# Tuning a minibinder against the E3 ubiquitin ligase NleG

Target, NleG from Escherichia coli O157:H7: MPVILNFSSERVLSESELEALRHVGRVSQSEQLVVRGRTMRLHHISFMDSFSVEPVSGGLLDRLSARGHRLLAENLEIQLNRGHTFLQAFRLYMEQSRATPCTRQNVSSAIQNKINSHAFTVSHQDFSCHEQHLNCPITLCIPETGVFVRNAKNSEICSLYDHNALTELIRRNAPHPLSREPFVPEMIVSKDECHFNLIEQYFCILATQNICTRI

Starting binder, 94 residues: MSEEEERRRKFRRQFIKLGRLLRRMRGRLPRRLRRVYGGFDRLEEAERAGESDEDEAQDVVRNFLRENLSEEELEEFFDILEENAEELEEEINQ

Folding the sequences together gives this model.
Amino acid sequence: MPVILNFSSERVLSESELEALRHVGRVSQSEQLVVRGRTMRLHHISFMDSFSVEPVSGGLLDRLSARGHRLLAENLEIQLNRGHTFLQAFRLYMEQSRATPCTRQNVSSAIQNKINSHAFTVSHQDFSCHEQHLNCPITLCIPETGVFVRNAKNSEICSLYDHNALTELIRRNAPHPLSREPFVPEMIVSKDECHFNLIEQYFCILATQNICTRI
Amino acid sequence: MSEEEERRRKFRRQFIKLGRLLRRMRGRLPRRLRRVYGGFDRLEEAERAGESDEDEAQDVVRNFLRENLSEEELEEFFDILEENAEELEEEINQ
């Protein structure tokens, strides 16, 4: 579900609003925004913790007012990156996991490490959803130990997987069950990043609707 | 070219500029920390060789620093960079 921002073209977002958008970008890596009826795409550049905002052309009207669309995107990008420096990016880059040029084996090991570190004991009382939404797509059962996995590399939607079943898929170098993509480490997410969307009836990485509820 | 690829290329260029700036700052960098030049020299060699995988090239600097500096030395290095932050950021972003 896209994030909807209701502000004038000249409005400076508050620091709390900006931090909420930064959080959405960090969690989703790529998120669609709707700002004053214009569609944009928010990208998080994780290795340096910076953001880009690009207009998304939808039709003839967007092309007729393309300059205003670009200016709105550029203004938001500037606000999101306020205070960003090379030295911050460098320090962050030093703190990241050692990234060698990835062989498939190195990627599988990185994924497995993330699975092990993000696994948690599943108790239905910790969730706001009906039990049917806790079923692992592989086992079709509620896991005892589970981990959240994005449905696709850039998906905001995630599903709860059984720890052992997922480990076996990674060991076999099997594709993602839902998207058929190769697994990447970014697909493995912390339970603290996820919540159940009661309206849409699926798990989301901390969705941007919370930003909109304050307008 | 994706926005991420463009930003990685920019970041790599910033690392190359940093290496050159560090040599000009020779008096501000203690001798024991000057071994950081090795990481930046390797990055510049990869640049001259025309290697296409820019992510791997800049990992050379990170890997070198992790292998050759203690945590205390790395923190001292960053303290020196932060002491000179305005000058460095201005030069690197040109």

The site centers on a target helix that presents a hydrophobic surface made of F86, L87, F90, Y93 and M94, with R91 alongside. Binder helices 1, 3 and 4 gather around it, and the start of helix 1 reaches a neighboring strand and loop region that includes target I45, F47, S52 and E54.

All structures and binding changes here are computed predictions, not lab measurements. Each round alters the current lead, meaning the best design so far.

## Round 1: L74R

L74R, in binder helix 4, leaves predicted affinity about the same. Leucine rests against target M94, while arginine finds no lasting partner, so this contact seems dispensable. The starting design remains the current lead.

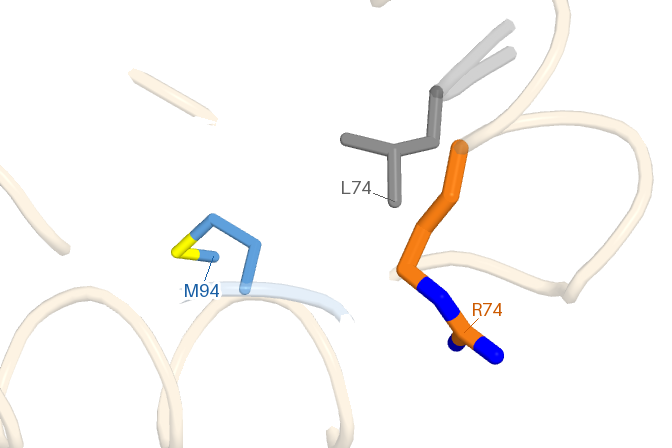
L74R beside target M94, with the old side chain gray, the new one orange and target residues blue. These views use one predicted model apiece and draw its polar contacts as dashes; the description keeps to bonds found in a majority of the models.

## Round 2: R62F

Computed binding goes down with R62F in helix 3. Arginine lies against target Y93 and M94 and hydrogen bonds to the Y93 backbone. Phenylalanine touches both and adds target F90, but cannot make that bond. The binder shifts, and its R66 loses a bond to the target M94 backbone. The extra packing probably fails to repay these polar losses.

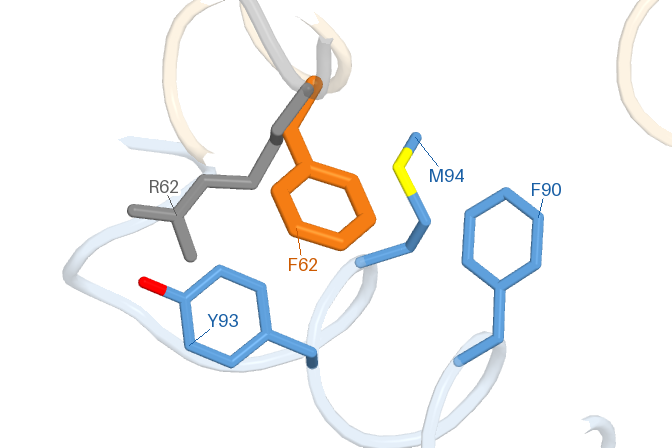
R62F with target F90, Y93 and M94, the old binder overlaid on the new pose.

## Round 3: E3S and R62Q

Pairing E3S in helix 1 with R62Q makes little difference to predicted affinity, and neither is kept. Serine replaces a like-charge approach to target E54 with a hydrogen bond. Although the pose moves, glutamine preserves arginine's packing and its bond to the target Y93 backbone, hinting that hydrogen bonding matters more than charge at binder position 62.

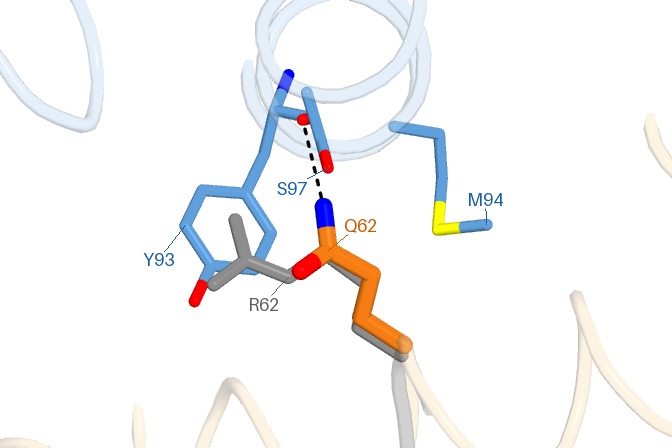
R62Q with target Y93, M94 and S97.

## Round 4: E3A and F78R

With E3A and F78R together, predicted affinity is far lower. Binder E3 originally touches target S52, and F78, in helix 4, sits against target F90, R91 and M94. The variant cannot be placed reliably. A charge in that largely hydrophobic spot is a plausible cause, but this round cannot separate the changes.

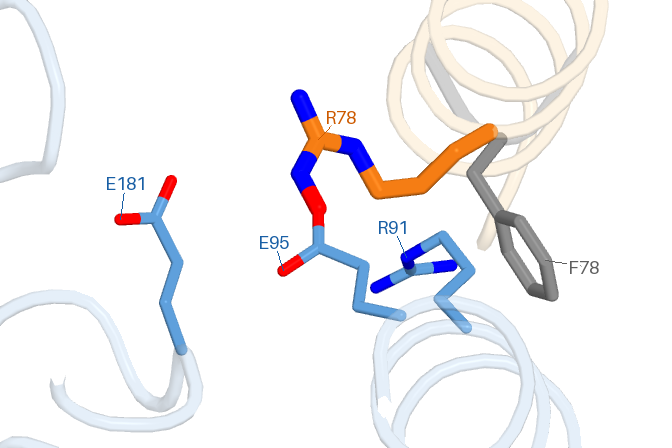
F78R with target R91, E95 and E181.

## Round 5: Q14K

Q14K in helix 1 sends computed binding sharply down. Glutamine lies against target F86, and with lysine no dependable pose emerges. A full charge may be poorly tolerated beside this hydrophobic surface.

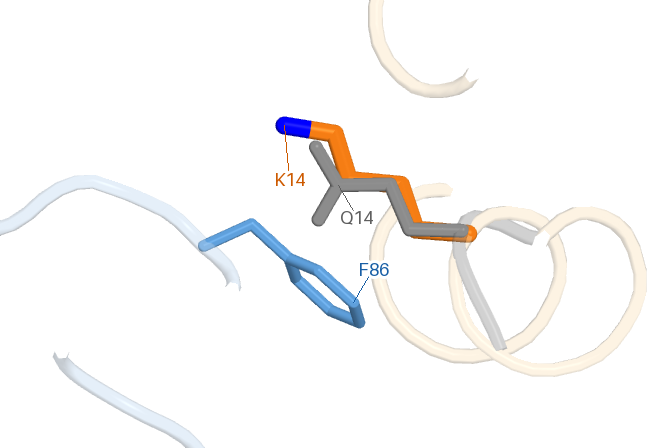
Q14K with target F86.

## Round 6: E89L

Predicted affinity is much lower for E89L in helix 4. Glutamate touches target T85 and F86 and hydrogen bonds to the backbone of F86 and L87. A helix's first turn exposes NH groups that suit a carboxylate. Leucine cannot accept those bonds, which may explain why the variant has no trustworthy pose.

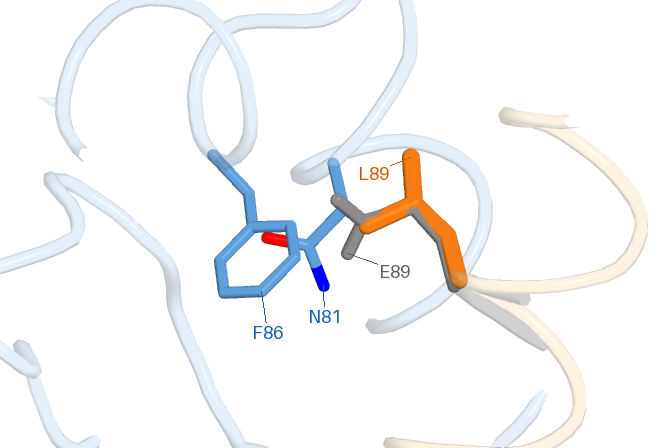
E89L with target N81 and F86.

## Round 7: Q58P

Computed binding goes up with Q58P in helix 3, and this variant becomes the current lead. Both side chains rest on target Y93, so the contacts do not explain the gain. Proline's rigid, nonpolar ring may suit the aromatic surface or steady the local backbone.

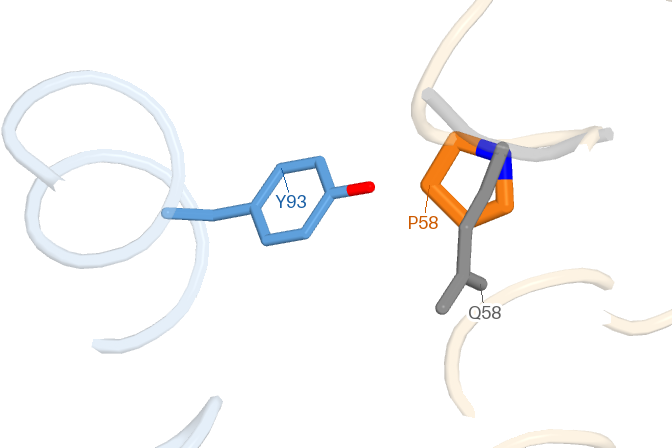
Q58P with target Y93.

## Round 8: E82Y

For E82Y in helix 4, predicted affinity is slightly lower. In the current lead, glutamate forms a salt bridge with target R91. Tyrosine trades it for packing against target L87 and R91, apparently not quite an even exchange.

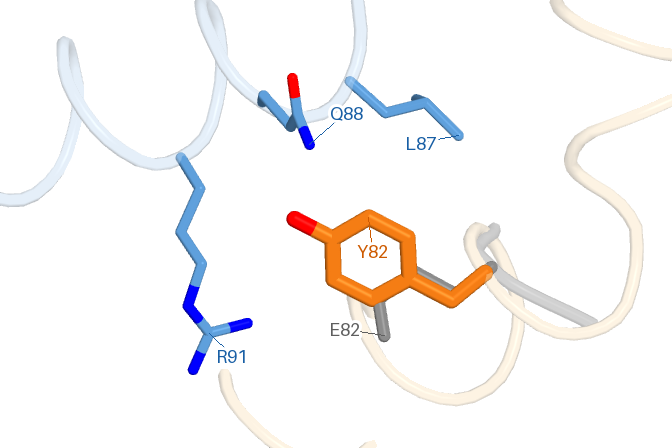
E82Y with target L87, Q88 and R91.

## Round 9: L74I

Computed binding holds about level with L74I, which is not kept. Isoleucine touches target M94 as leucine does. Together with round 1, this suggests a tolerant position.

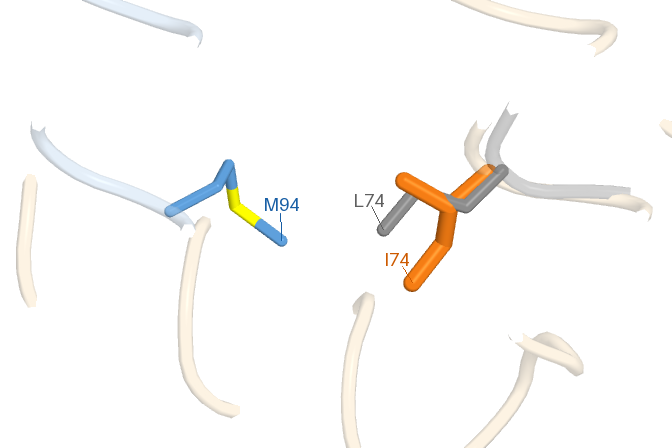
L74I with target M94.

## Round 10: F78I

F78I brings computed binding down. Phenylalanine spans target F90, R91 and M94, whereas isoleucine reaches only F90. Binder L65 also loses target F90, and binder R66 loses its bonds to the target backbone. Hydrophobicity alone seems insufficient without the ring's reach.

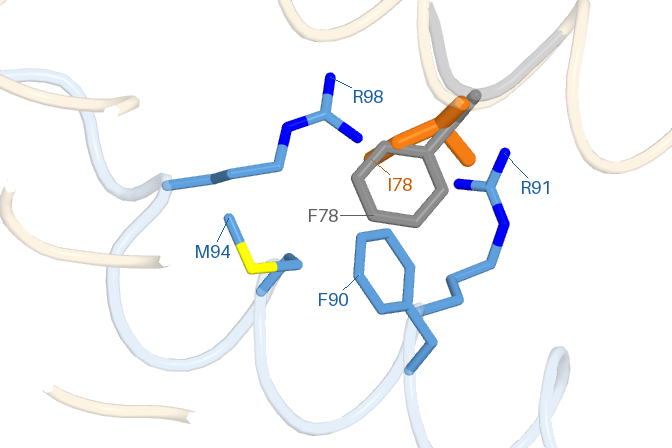
F78I with target F90, R91, M94 and R98.

## Round 11: F78R

With F78R alone, predicted affinity is far lower. The ring's packing gives way to no reliable pose, so this change could account for round 4 by itself. Arginine would put a positive charge near target R91 and against target F90 and M94, probably a poor match on both counts.

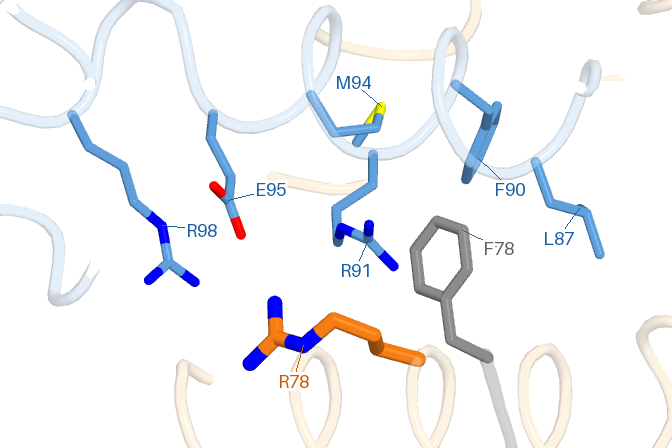
F78R with target L87, F90, R91, M94, E95 and R98.

## Round 12: F11L

Computed binding goes down steeply with F11L in helix 1. Phenylalanine bridges target F47 in the loop and F86, A89 and Y93 in the helix. Leucine only grazes target F86, and the binder shifts. The larger ring likely ties the two parts of the site together.

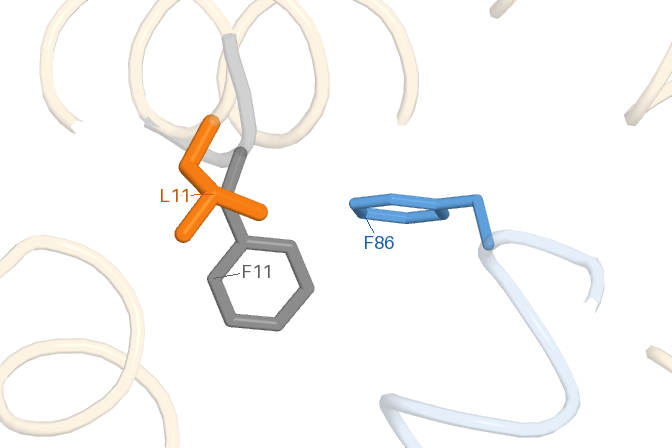
F11L with target F86, the old binder overlaid on the new pose.

## Round 13: E89W

E89W leaves predicted affinity much lower, with no convincing placement of the binder. Like leucine, tryptophan cannot reproduce glutamate's bonds to the backbone of target F86 and L87, and added bulk appears to be no substitute.

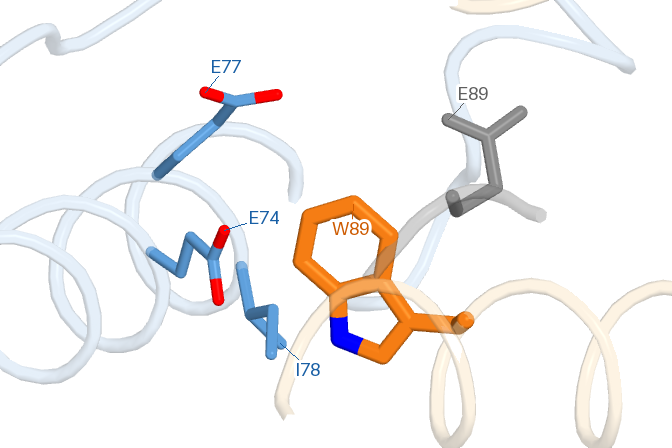
E89W with target E74, E77 and I78.

## Round 14: R8E and F78E

Combining R8E in helix 1 with F78E drives computed binding far down. Binder R8 normally lies on target F47, and F78 on the target helix, but the new pose is too uncertain to read. The result fits a dislike of charge at position 78, though R8E may contribute.

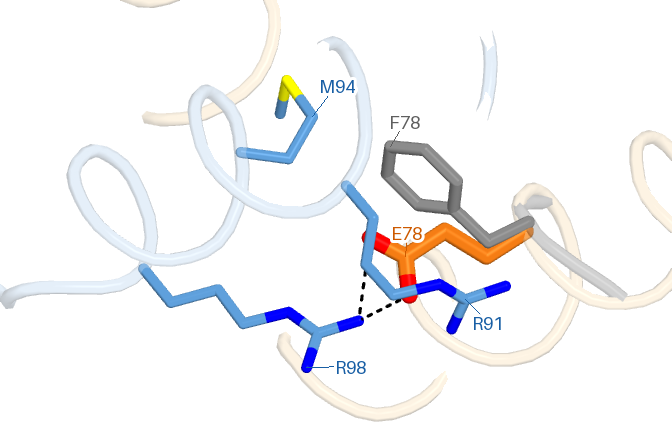
F78E with target R91, M94 and R98.

## Round 15: R7A and I92V

Predicted affinity is higher with R7A in helix 1 and I92V in helix 4, and both join Q58P in the current lead. Arginine touches target I45, hydrogen bonds to target S50 and the F51 backbone, and pairs with target E77. Alanine simply sits against target I45 and F47, while binder E3 gains contacts with target H43 and S52. Valine keeps isoleucine's contact with target F86. A small residue at position 7 may let helix 1 settle better, but neither change is tested alone.

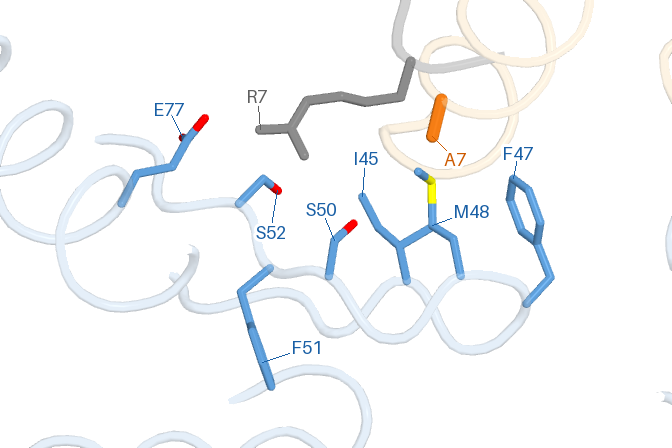
R7A with target I45, F47, M48, S50, F51, S52 and E77.

## Round 16: A7V and R8L

A7V with R8L takes computed binding a long way down. Valine adds target M48 to alanine's contacts, and leucine stays on target F47 as arginine does. However, binder F11 loses target F47, and binder E3 loses target H43 and S52. Crowding under helix 1 is one reading, though either change could be responsible.

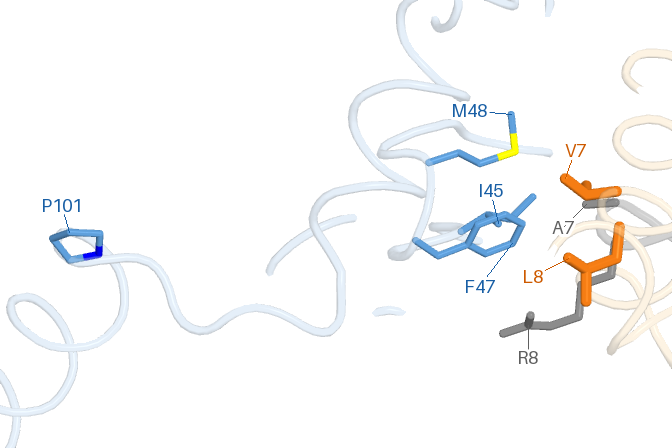
A7V and R8L with target I45, F47, M48 and P101.

## Round 17: E3P

Predicted affinity is slightly higher with E3P, which is carried forward. Proline keeps the contact with target H43, gives up a hydrogen bond to target S52, and removes a negative charge near target E54. Less repulsion may help, but E3S with R62Q also removes that charge without a gain, so proline's fit at the helix start may matter too.

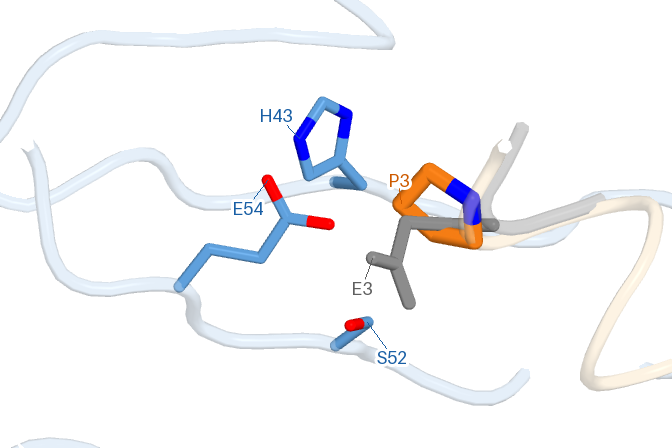
E3P with target H43, S52 and E54.

## Round 18: L88I

Computed binding is essentially unchanged by L88I in helix 4, so leucine stays. The side chain's contact moves from target F86 to L87, while binder F78 and E82 lose touch with L87. Packing seems to be redistributed without net benefit.

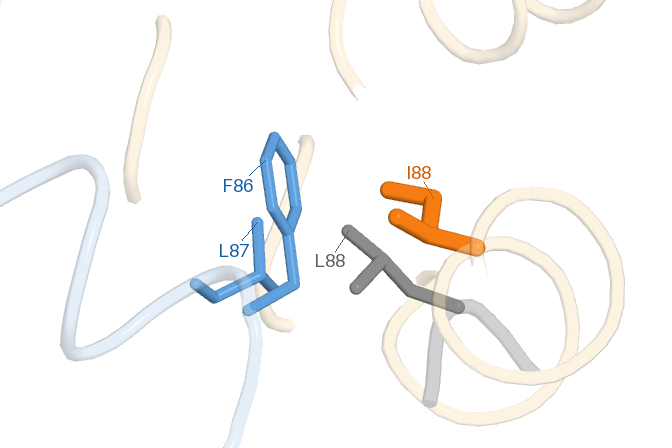
L88I with target F86 and L87.

## Round 19: F15M

F15M in helix 1 gives about the same predicted affinity and is not kept. Methionine covers target F86 and F90 as phenylalanine does, suggesting that an aromatic ring is optional here.

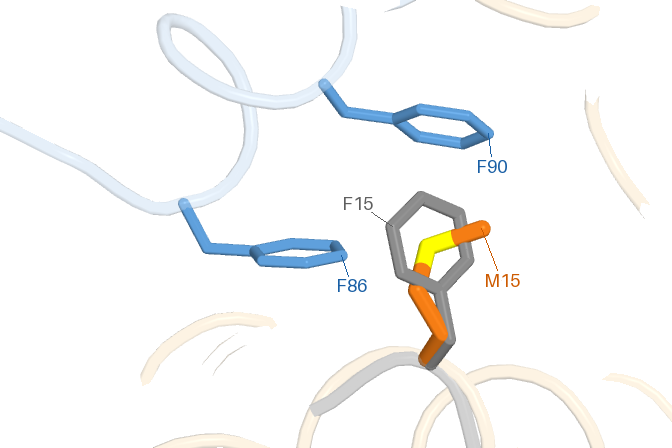
F15M with target F86 and F90.

## The resulting design and what NleG favors

The best design overall carries E3P, R7A, Q58P and I92V: MSPEEEARRKFRRQFIKLGRLLRRMRGRLPRRLRRVYGGFDRLEEAERAGESDEDEAPDVVRNFLRENLSEEELEEFFDILEENAEELEEEVNQ

Its predicted affinity is far higher than the starting binder's, and confidence in the modelled interface is moderate.

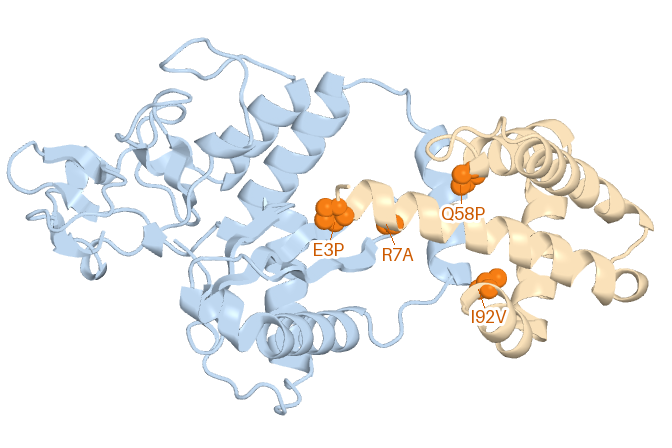
The final complex, with the target pale blue, the binder pale orange and side chains that differ from the start as orange spheres.

The predictions favor phenylalanine at binder positions 11 and 78, the first linking target F47 to the F86 and Y93 surface, the second covering target L87, F90, R91 and M94. They also favor side chains that hydrogen bond to the target helix's backbone: glutamate at binder position 89, and a donor such as arginine or possibly glutamine at 62.

Around that core, the preferred binder has proline at 58, proline by a small margin at 3, and alanine at 7 together with valine at 92. Positions 15, 74 and 88 tolerate the substitutions tried. The changes to avoid, on these predictions, are charge at 78, smaller aliphatic residues at 11 or 78, hydrophobic replacements at 62 or 89, lysine at 14, and valine at 7 combined with leucine at 8.